# Designing a minibinder against an IS110 family transposase

The binder covered a largely loop-built surface on an IS110 family transposase from Enterobacteriaceae. A pair of arginines lay in one loop, a short stretch of small and polar residues led into a helical tyrosine, and a lysine-rich patch completed the site.

Target sequence, possibly one domain of the protein: MTVYIGIDIARRKFDAAELCDGAYRCKTFENTPAGFTALYNWLKADSIPDIHVCLKATGNYGTALATFLYEKNLKVSVVNPARIKGFAASELTRTKTDKADSRLIARFCKAAQPDPWRPVPAPSENFRL

Starting design, a 77-residue minibinder: NKEEIAYEATDFLMEFDEKNPQYDKELDEADEIVDYLAWMDDNEEDKLKLLRMIEDFAKKYGELLKEFIKIVLKFFQ

Predicted starting complex, target first:
């Protein structure tokens, strides 16, 4: 069984939605190392072995969280907001759209199965040649 | 490209916020510009709207957030 997590990340906080068997639970966390640990403990509380986390990326606000989750060996995907927007438009013909962005991201994660994210090499990669 | 500019802009805003916590409202308005840049469609109408948002922002905060404005204007270079 796979649990899908949608995370909507802002400068100071992020909203997480867990989708499991068609049911949601949601929580807001600080966009800080303490908030990352709180998220991780919140995810582990259900003892579910297969977790896929999808993050909506705007700029660099999500990089620290994505790196933290990757280092915890979780399957993490960072998705382009344009793909979420396109998915939301598609859902209008099938179901009414929830207004909570994190729930939408969780549904996208389950439906689209986006590729895992990996830490980006340092911006001066030319320096390394 | 838009991704590199958005990364640079949010890096700046995070550092600025850490050193200057009193400007939360101003940084929320800056975040709106970065969000629009990241999510806008690739057409002239959206580019003009972004430019107007930046111009309005610069009228209010051009001295305070001069470096942020320089970063997002790279989109039009």
């Amino acid at each position: 069984m796979t649990v899908y997590i949608g995370i909507d990340i802002a400068r100071r906080k992020f909203d997480a939605a867990e989708l499991c068997d068609g049911a949601y639970r949601c929580k807001t966390f600080e966009n800080t190392p303490a908030g990352f640990t709180a998220l991780y403990n919140w995810l582990k509380a259900d003892s579910i072995p297969d977790i896929h986390v999808c993050l909506k990326a705007t700029g660099n606000y999500g990089t620290a969280l994505a790196t933290f989750l990757y280092e915890k060996n979780l399957k993490v995907s960072v998705v382009n907001p344009a793909r979420i927007k396109g998915f939301a438009a598609s859902e209008l013909t099938r179901t009414k759209t929830d207004k909570a962005d994190s729930r939408l991201i969780a549904r996208f994660c389950k439906a689209a199965q986006p590729d895992p994210w990996r830490p980006v090499p340092a911006p001066s990669e030319n320096f390394r040649l | 490209n838009k991704e590199e500019i958005a990364y640079e802009a949010t890096d700046f805003l995070m550092e600025f916020d850490e050193k200057n916590p009193q400007y939360d409202k101003e940084l929320d308005e800056a975040d709106e510009i970065v969000d629009y840049l990241a999510w806008m469609d690739d057409n002239e109408e959206d580019k003009l709207k972004l430019l107007r948002m930046i111009e309005d922002f610069a009228k209010k905060y051009g001295e305070l957030l001069k470096e942020f404005i320089k970063i997002v204007l790279k989109f039009f270079q």

The binder's first helix lay against target Gly59, Asn60 and Tyr61, while aspartates from its first two helices paired with target Arg11 and Arg12. Further along, binder Trp39 rested on target Lys56 and Pro81, and binder Asp41 paired with target Lys85.

Every structure and outcome here was computed, and nothing was measured.

## Variant 1

A6T and T10S in the first helix, with D24Q in the second, had a positive predicted effect. Binder Thr6 packed against target Gly59, which alanine had only grazed, and Ser10 preserved the hydrogen bond to target Asn60's backbone. Gln24 replaced salt bridges to target Arg11 and Arg12 with hydrogen bonds. Their separate contributions were unknown, and all three mutations were carried forward.

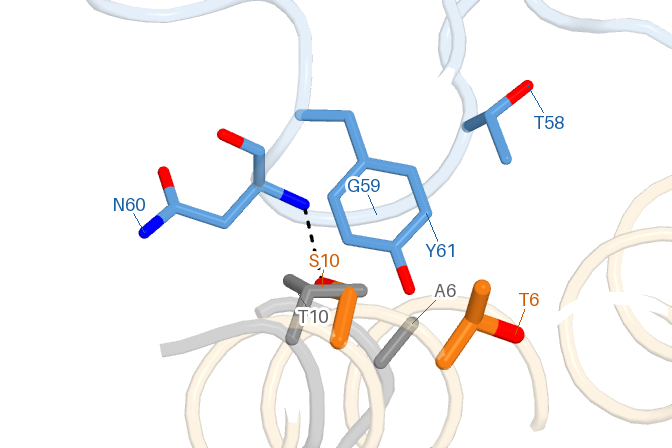
T10S and A6T beside target Gly59, Asn60 and Tyr61, with old side chains gray, new ones orange and target residues blue. Each close-up shows one of several predicted models, with close polar atoms joined by dashes; the description keeps to bonds found in a majority of the models.

## Variant 2

For L13F, Q24E and D41P, the predicted effect was strongly negative. No reliable pose emerged. Proline could not maintain binder Asp41's salt bridge to target Lys85, a plausible cost, although the other mutations may have contributed.

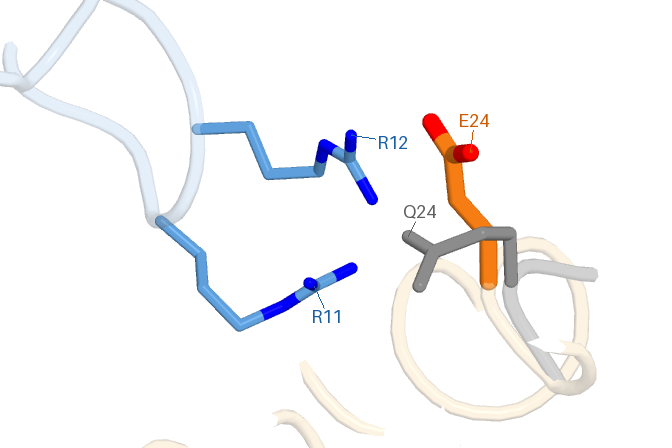
Q24E near target Arg11 and Arg12, with the variant overlaid on the earlier pose.

## Variant 3

Y7K, S10P and D28S together had a large negative predicted effect. The binder could not be placed with confidence. Proline may have distorted the first helix where it met target Gly59 and Asn60, and serine lacked the charge that had paired binder Asp28 with target Arg11.

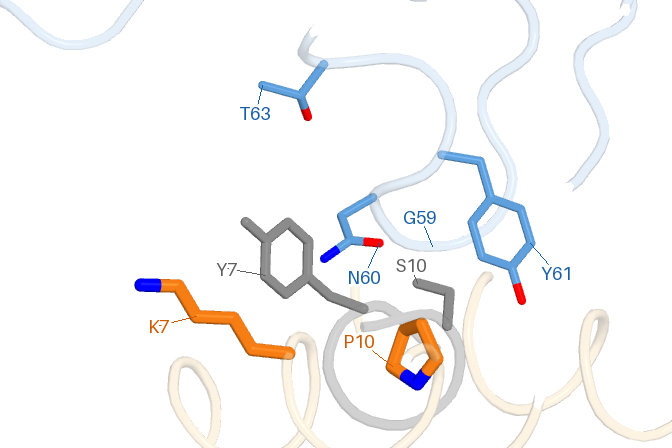
S10P and Y7K near target Gly59, Asn60 and Tyr61.

## Variant 4

Q24H, D28N and D31E, all in the second helix, were strongly negative in predicted effect. Binder His24 hydrogen-bonded to target Arg12 but no longer to Arg11, and Asn28 reduced a salt bridge with Arg11 to a hydrogen bond. The longer Glu31 still paired with Arg11 but lost the hydrogen bond to target Tyr61. Any of these losses could have mattered.

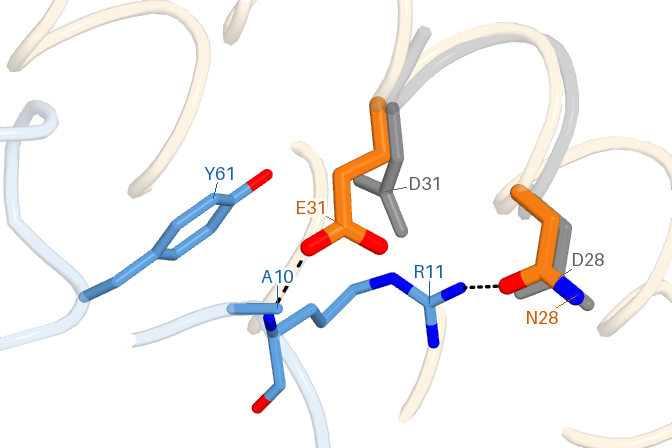
D31E and D28N beside target Arg11 and Tyr61.

## Variant 5

With L27F, M40Y and D41G, the predicted effect was sharply negative. Binder Phe27 extended its packing from target Arg11 to Arg12, while Tyr40, like methionine, only brushed target Lys85. Gly41 gave up the Lys85 salt bridge, although binder Asp46 formed one instead. Binder Asp35 paired with target Lys56 but also approached target Asp8, possibly causing repulsion.

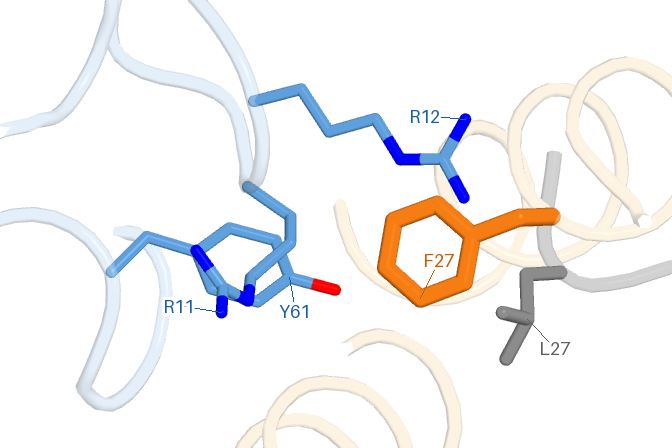
L27F beside target Arg11 and Arg12.

## Variant 6

Combining M14V, L27Y and D31E produced a large negative predicted effect. No dependable pose was found. The original binder residues had all touched target Arg11 or Tyr61, so changing their sizes together may have spoiled the fit there.

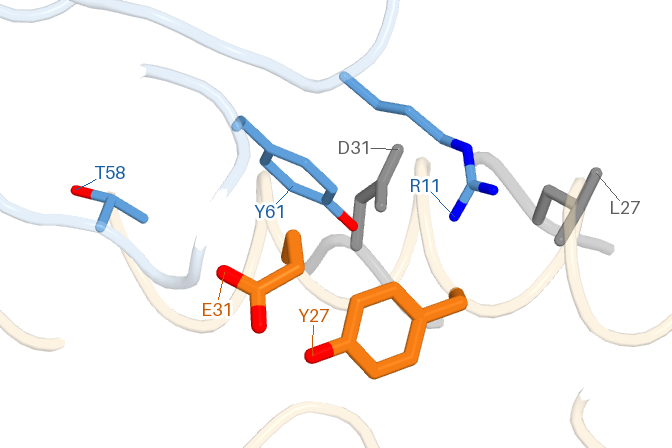
D31E and L27Y near target Arg11 and Tyr61.

## Variant 7

The predicted effect of E3D, L13R and A38P was strongly negative. The pose was uncertain. Binder Arg13 may have been repelled by target Arg11, and proline may have disturbed the second helix where Ala38 had rested on target Thr58.

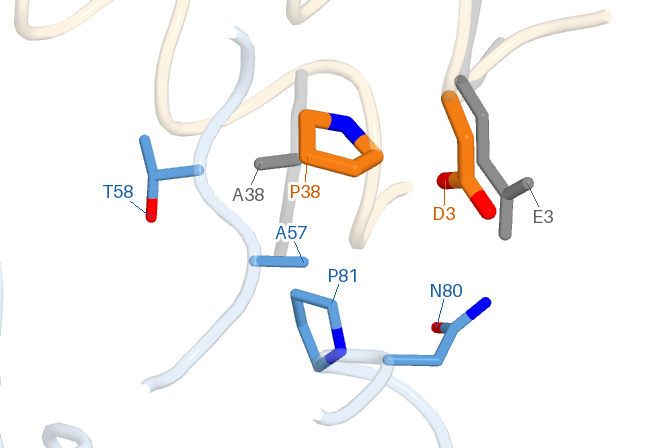
A38P and E3D near target Thr58 and Asn80, with the variant superimposed on the earlier pose.

## Variant 8

D35E alone had a strongly negative predicted effect. The complex had no trustworthy pose. Binder Asp35 had made only glancing contact with target Thr58, so the contacts did not explain this result.

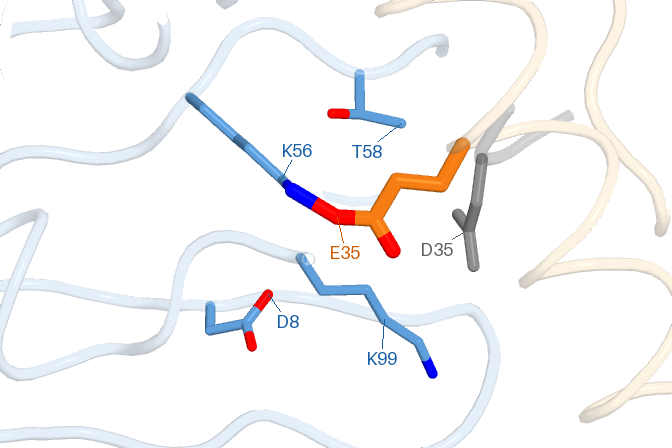
D35E near target Asp8, Lys56 and Thr58.

## Variant 9

For Y7N, in the first helix, the predicted effect was positive. Binder Asn7 lost tyrosine's hydrogen bond to target Asn60 but packed against both Gly59 and Asn60, and binder Asp11 also settled against Asn60. A smaller side chain may have let the helix fit this loop more closely. Y7N joined the best design so far.

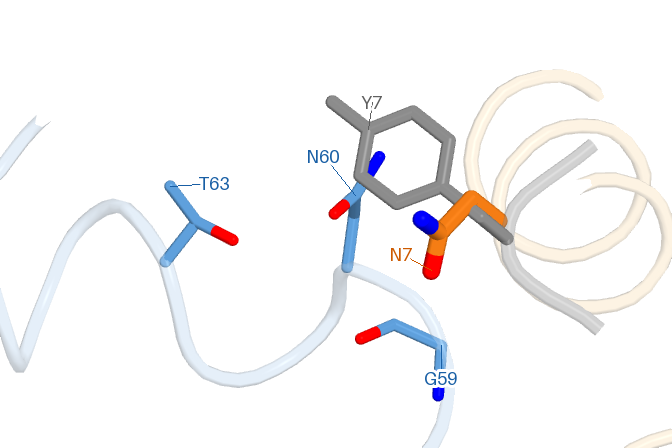
Y7N beside target Gly59 and Asn60.

## Variant 10

N7Y, D17E and L51M had a negative predicted effect. Binder Tyr7 regained its hydrogen bond to target Asn60, but Asp11 lost its packing there. Glu17 paired only with target Arg11, while binder Asp28 picked up Arg12. Position 51, in the third helix, stayed away from the target. The result agreed with a preference for Asn7 without isolating it.

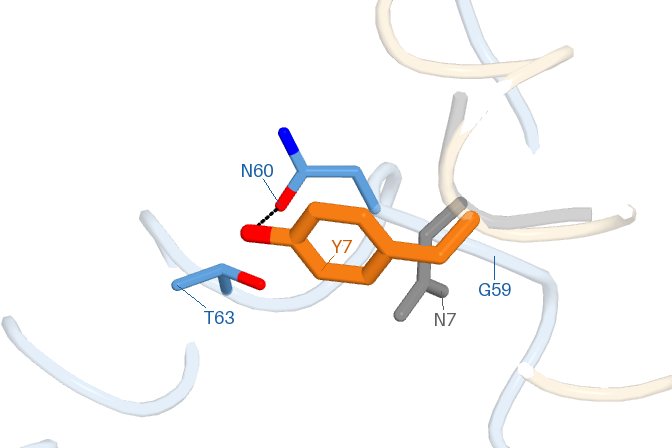
N7Y beside target Gly59 and Asn60.

## Variant 11

By itself, D28S gave a large negative predicted effect. The salt bridge to target Arg11 disappeared, and binder Thr6 and Asn7 lost their packing on the target's Gly59–Asn60 loop. This suggested that Asp28's charge helped position the whole binder.

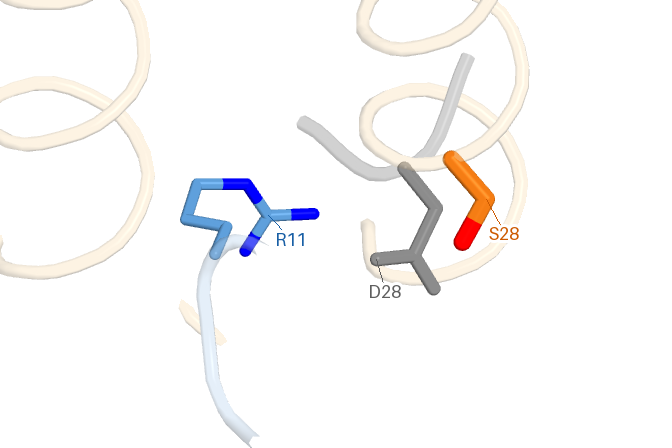
D28S beside target Arg11.

## Variant 12

E3D, N7Y and Q24E were markedly negative in predicted effect. Binder Asp3 and Tyr7 gained hydrogen bonds to target Asn80 and Asn60, respectively, and Glu24 formed a salt bridge with target Arg12 but released Arg11. Binder Thr6, Asp11 and Ala38 all lost packing, which may have outweighed the new polar contacts.

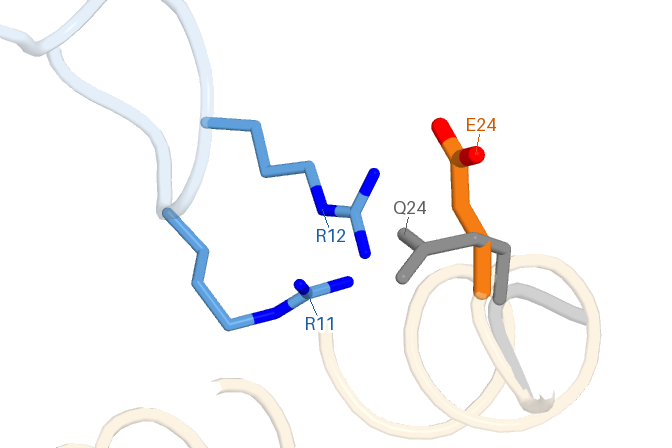
Q24E beside target Arg11 and Arg12.

## Variant 13

L13E, L27W and M40W brought a strongly negative predicted effect. No convincing pose remained. Tryptophan may have been too bulky where binder Leu27 had lain against target Arg11, though aromatic residues were never tried there alone.

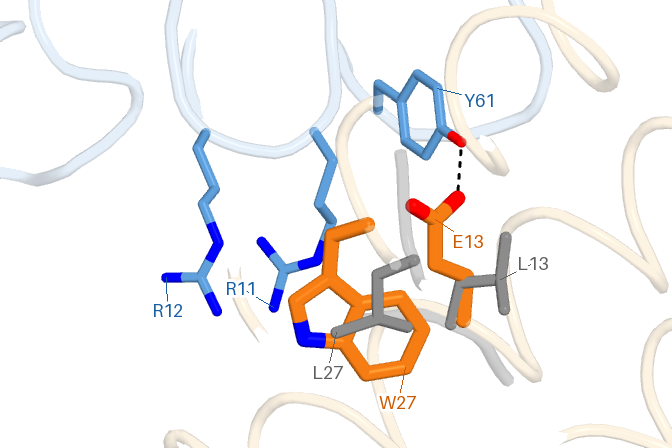
L13E and L27W near target Arg11, Arg12 and Tyr61.

## Variant 14

For D28W, D35L and W39P, the predicted effect was heavily negative. The binder adopted a different pose, with Trp28 against target Pro81 and its neighbors and Leu35 against target Phe127 and Arg128. Pro39 made no lasting contact, whereas tryptophan had packed on target Lys56, Pro81, Ile84 and Lys85. Removing both that ring and Asp28's charge probably unseated the binder.

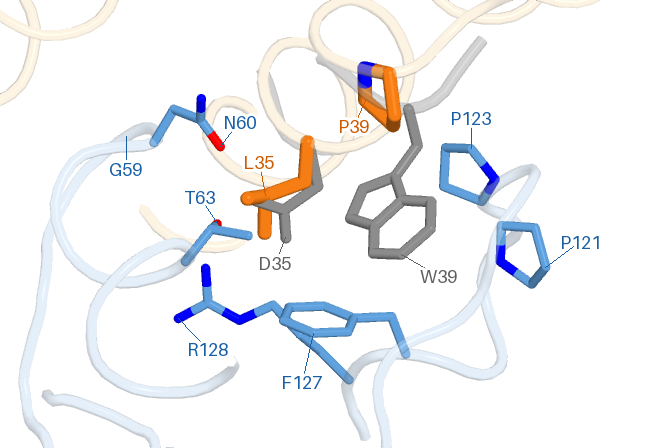
W39P and D35L with target residues including Asn60, Phe127 and Arg128, with the old binder overlaid on the new pose.

## Variant 15

D17N, D35E and A38S together had a positive predicted effect. Binder Asn17 traded salt bridges with the target arginines for a hydrogen bond to Arg11, while Asp28 now paired with both Arg11 and Arg12. Ser38 kept the packing on target Thr58, and Glu35 only skimmed target Ala10 and Thr58. All three mutations were kept. Since D35E alone had been strongly unfavorable in an earlier design, its effect apparently depended on the surrounding sequence.

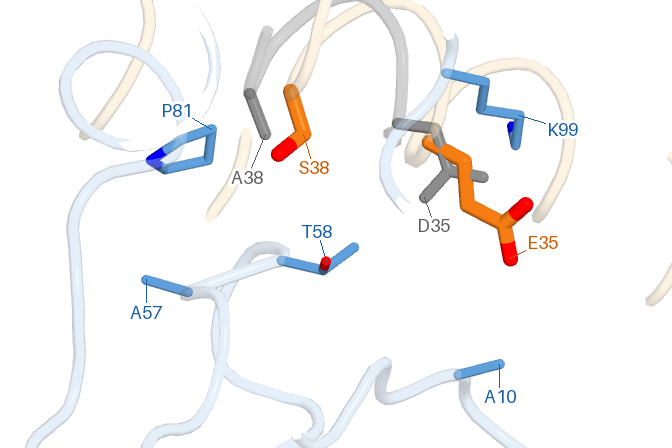
A38S and D35E near target Ala10 and Thr58.

## Variant 16

The predicted effect of L13A was essentially neutral. Like leucine, binder Ala13 made only marginal contact with target Arg11 and Tyr61, suggesting that this side chain contributed little. Leu13 was retained.

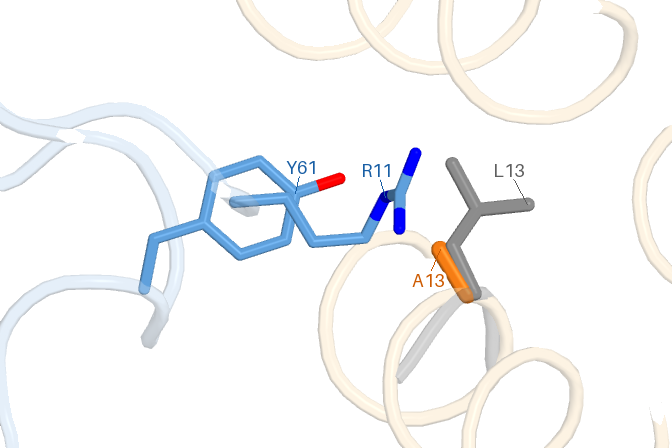
L13A near target Arg11 and Tyr61.

## The resulting design

Variant 15 was the best overall, carrying A6T, Y7N, T10S, D17N, D24Q, D35E and A38S. It had a confidently modelled interface and was predicted to be far better than the start.

Final sequence: NKEEITNEASDFLMEFNEKNPQYQKELDEADEIVEYLSWMDDNEEDKLKLLRMIEDFAKKYGELLKEFIKIVLKFFQ

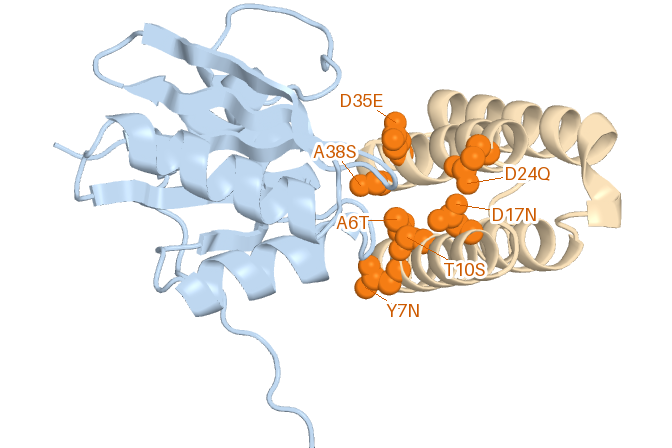
The final complex, with the target pale blue, the binder pale orange and side chains that differ from the start shown as orange spheres.

## What this target wants from a binder

Around target Arg11 and Arg12, the predictions favored selectively placed negative charge. Binder Asp28 had the clearest support, alongside Asp31, which linked Arg11 to target Tyr61. Neutral amides served at binder positions 17 and 24, with leucine at 27.

Against target Gly59, Asn60 and Tyr61, the favored design used compact polar side chains at binder positions 6, 7, 10 and 11, with hydrophobic packing from Met14 and Val34. Binder Ser38 sat against target Thr58. Binder Trp39 packed among target Lys56, Pro81, Ile84, Lys85 and the Asp98–Ala100 loop, and binder Asp41 paired with Lys85.

The predictions argued most directly against removing the binder's Asp28 charge or keeping tyrosine at 7. Prolines at the interface, aromatics at 27, glutamate at 24 or 31, and loss of Trp39 or Asp41 also appeared unfavorable, though each was tested only alongside other mutations.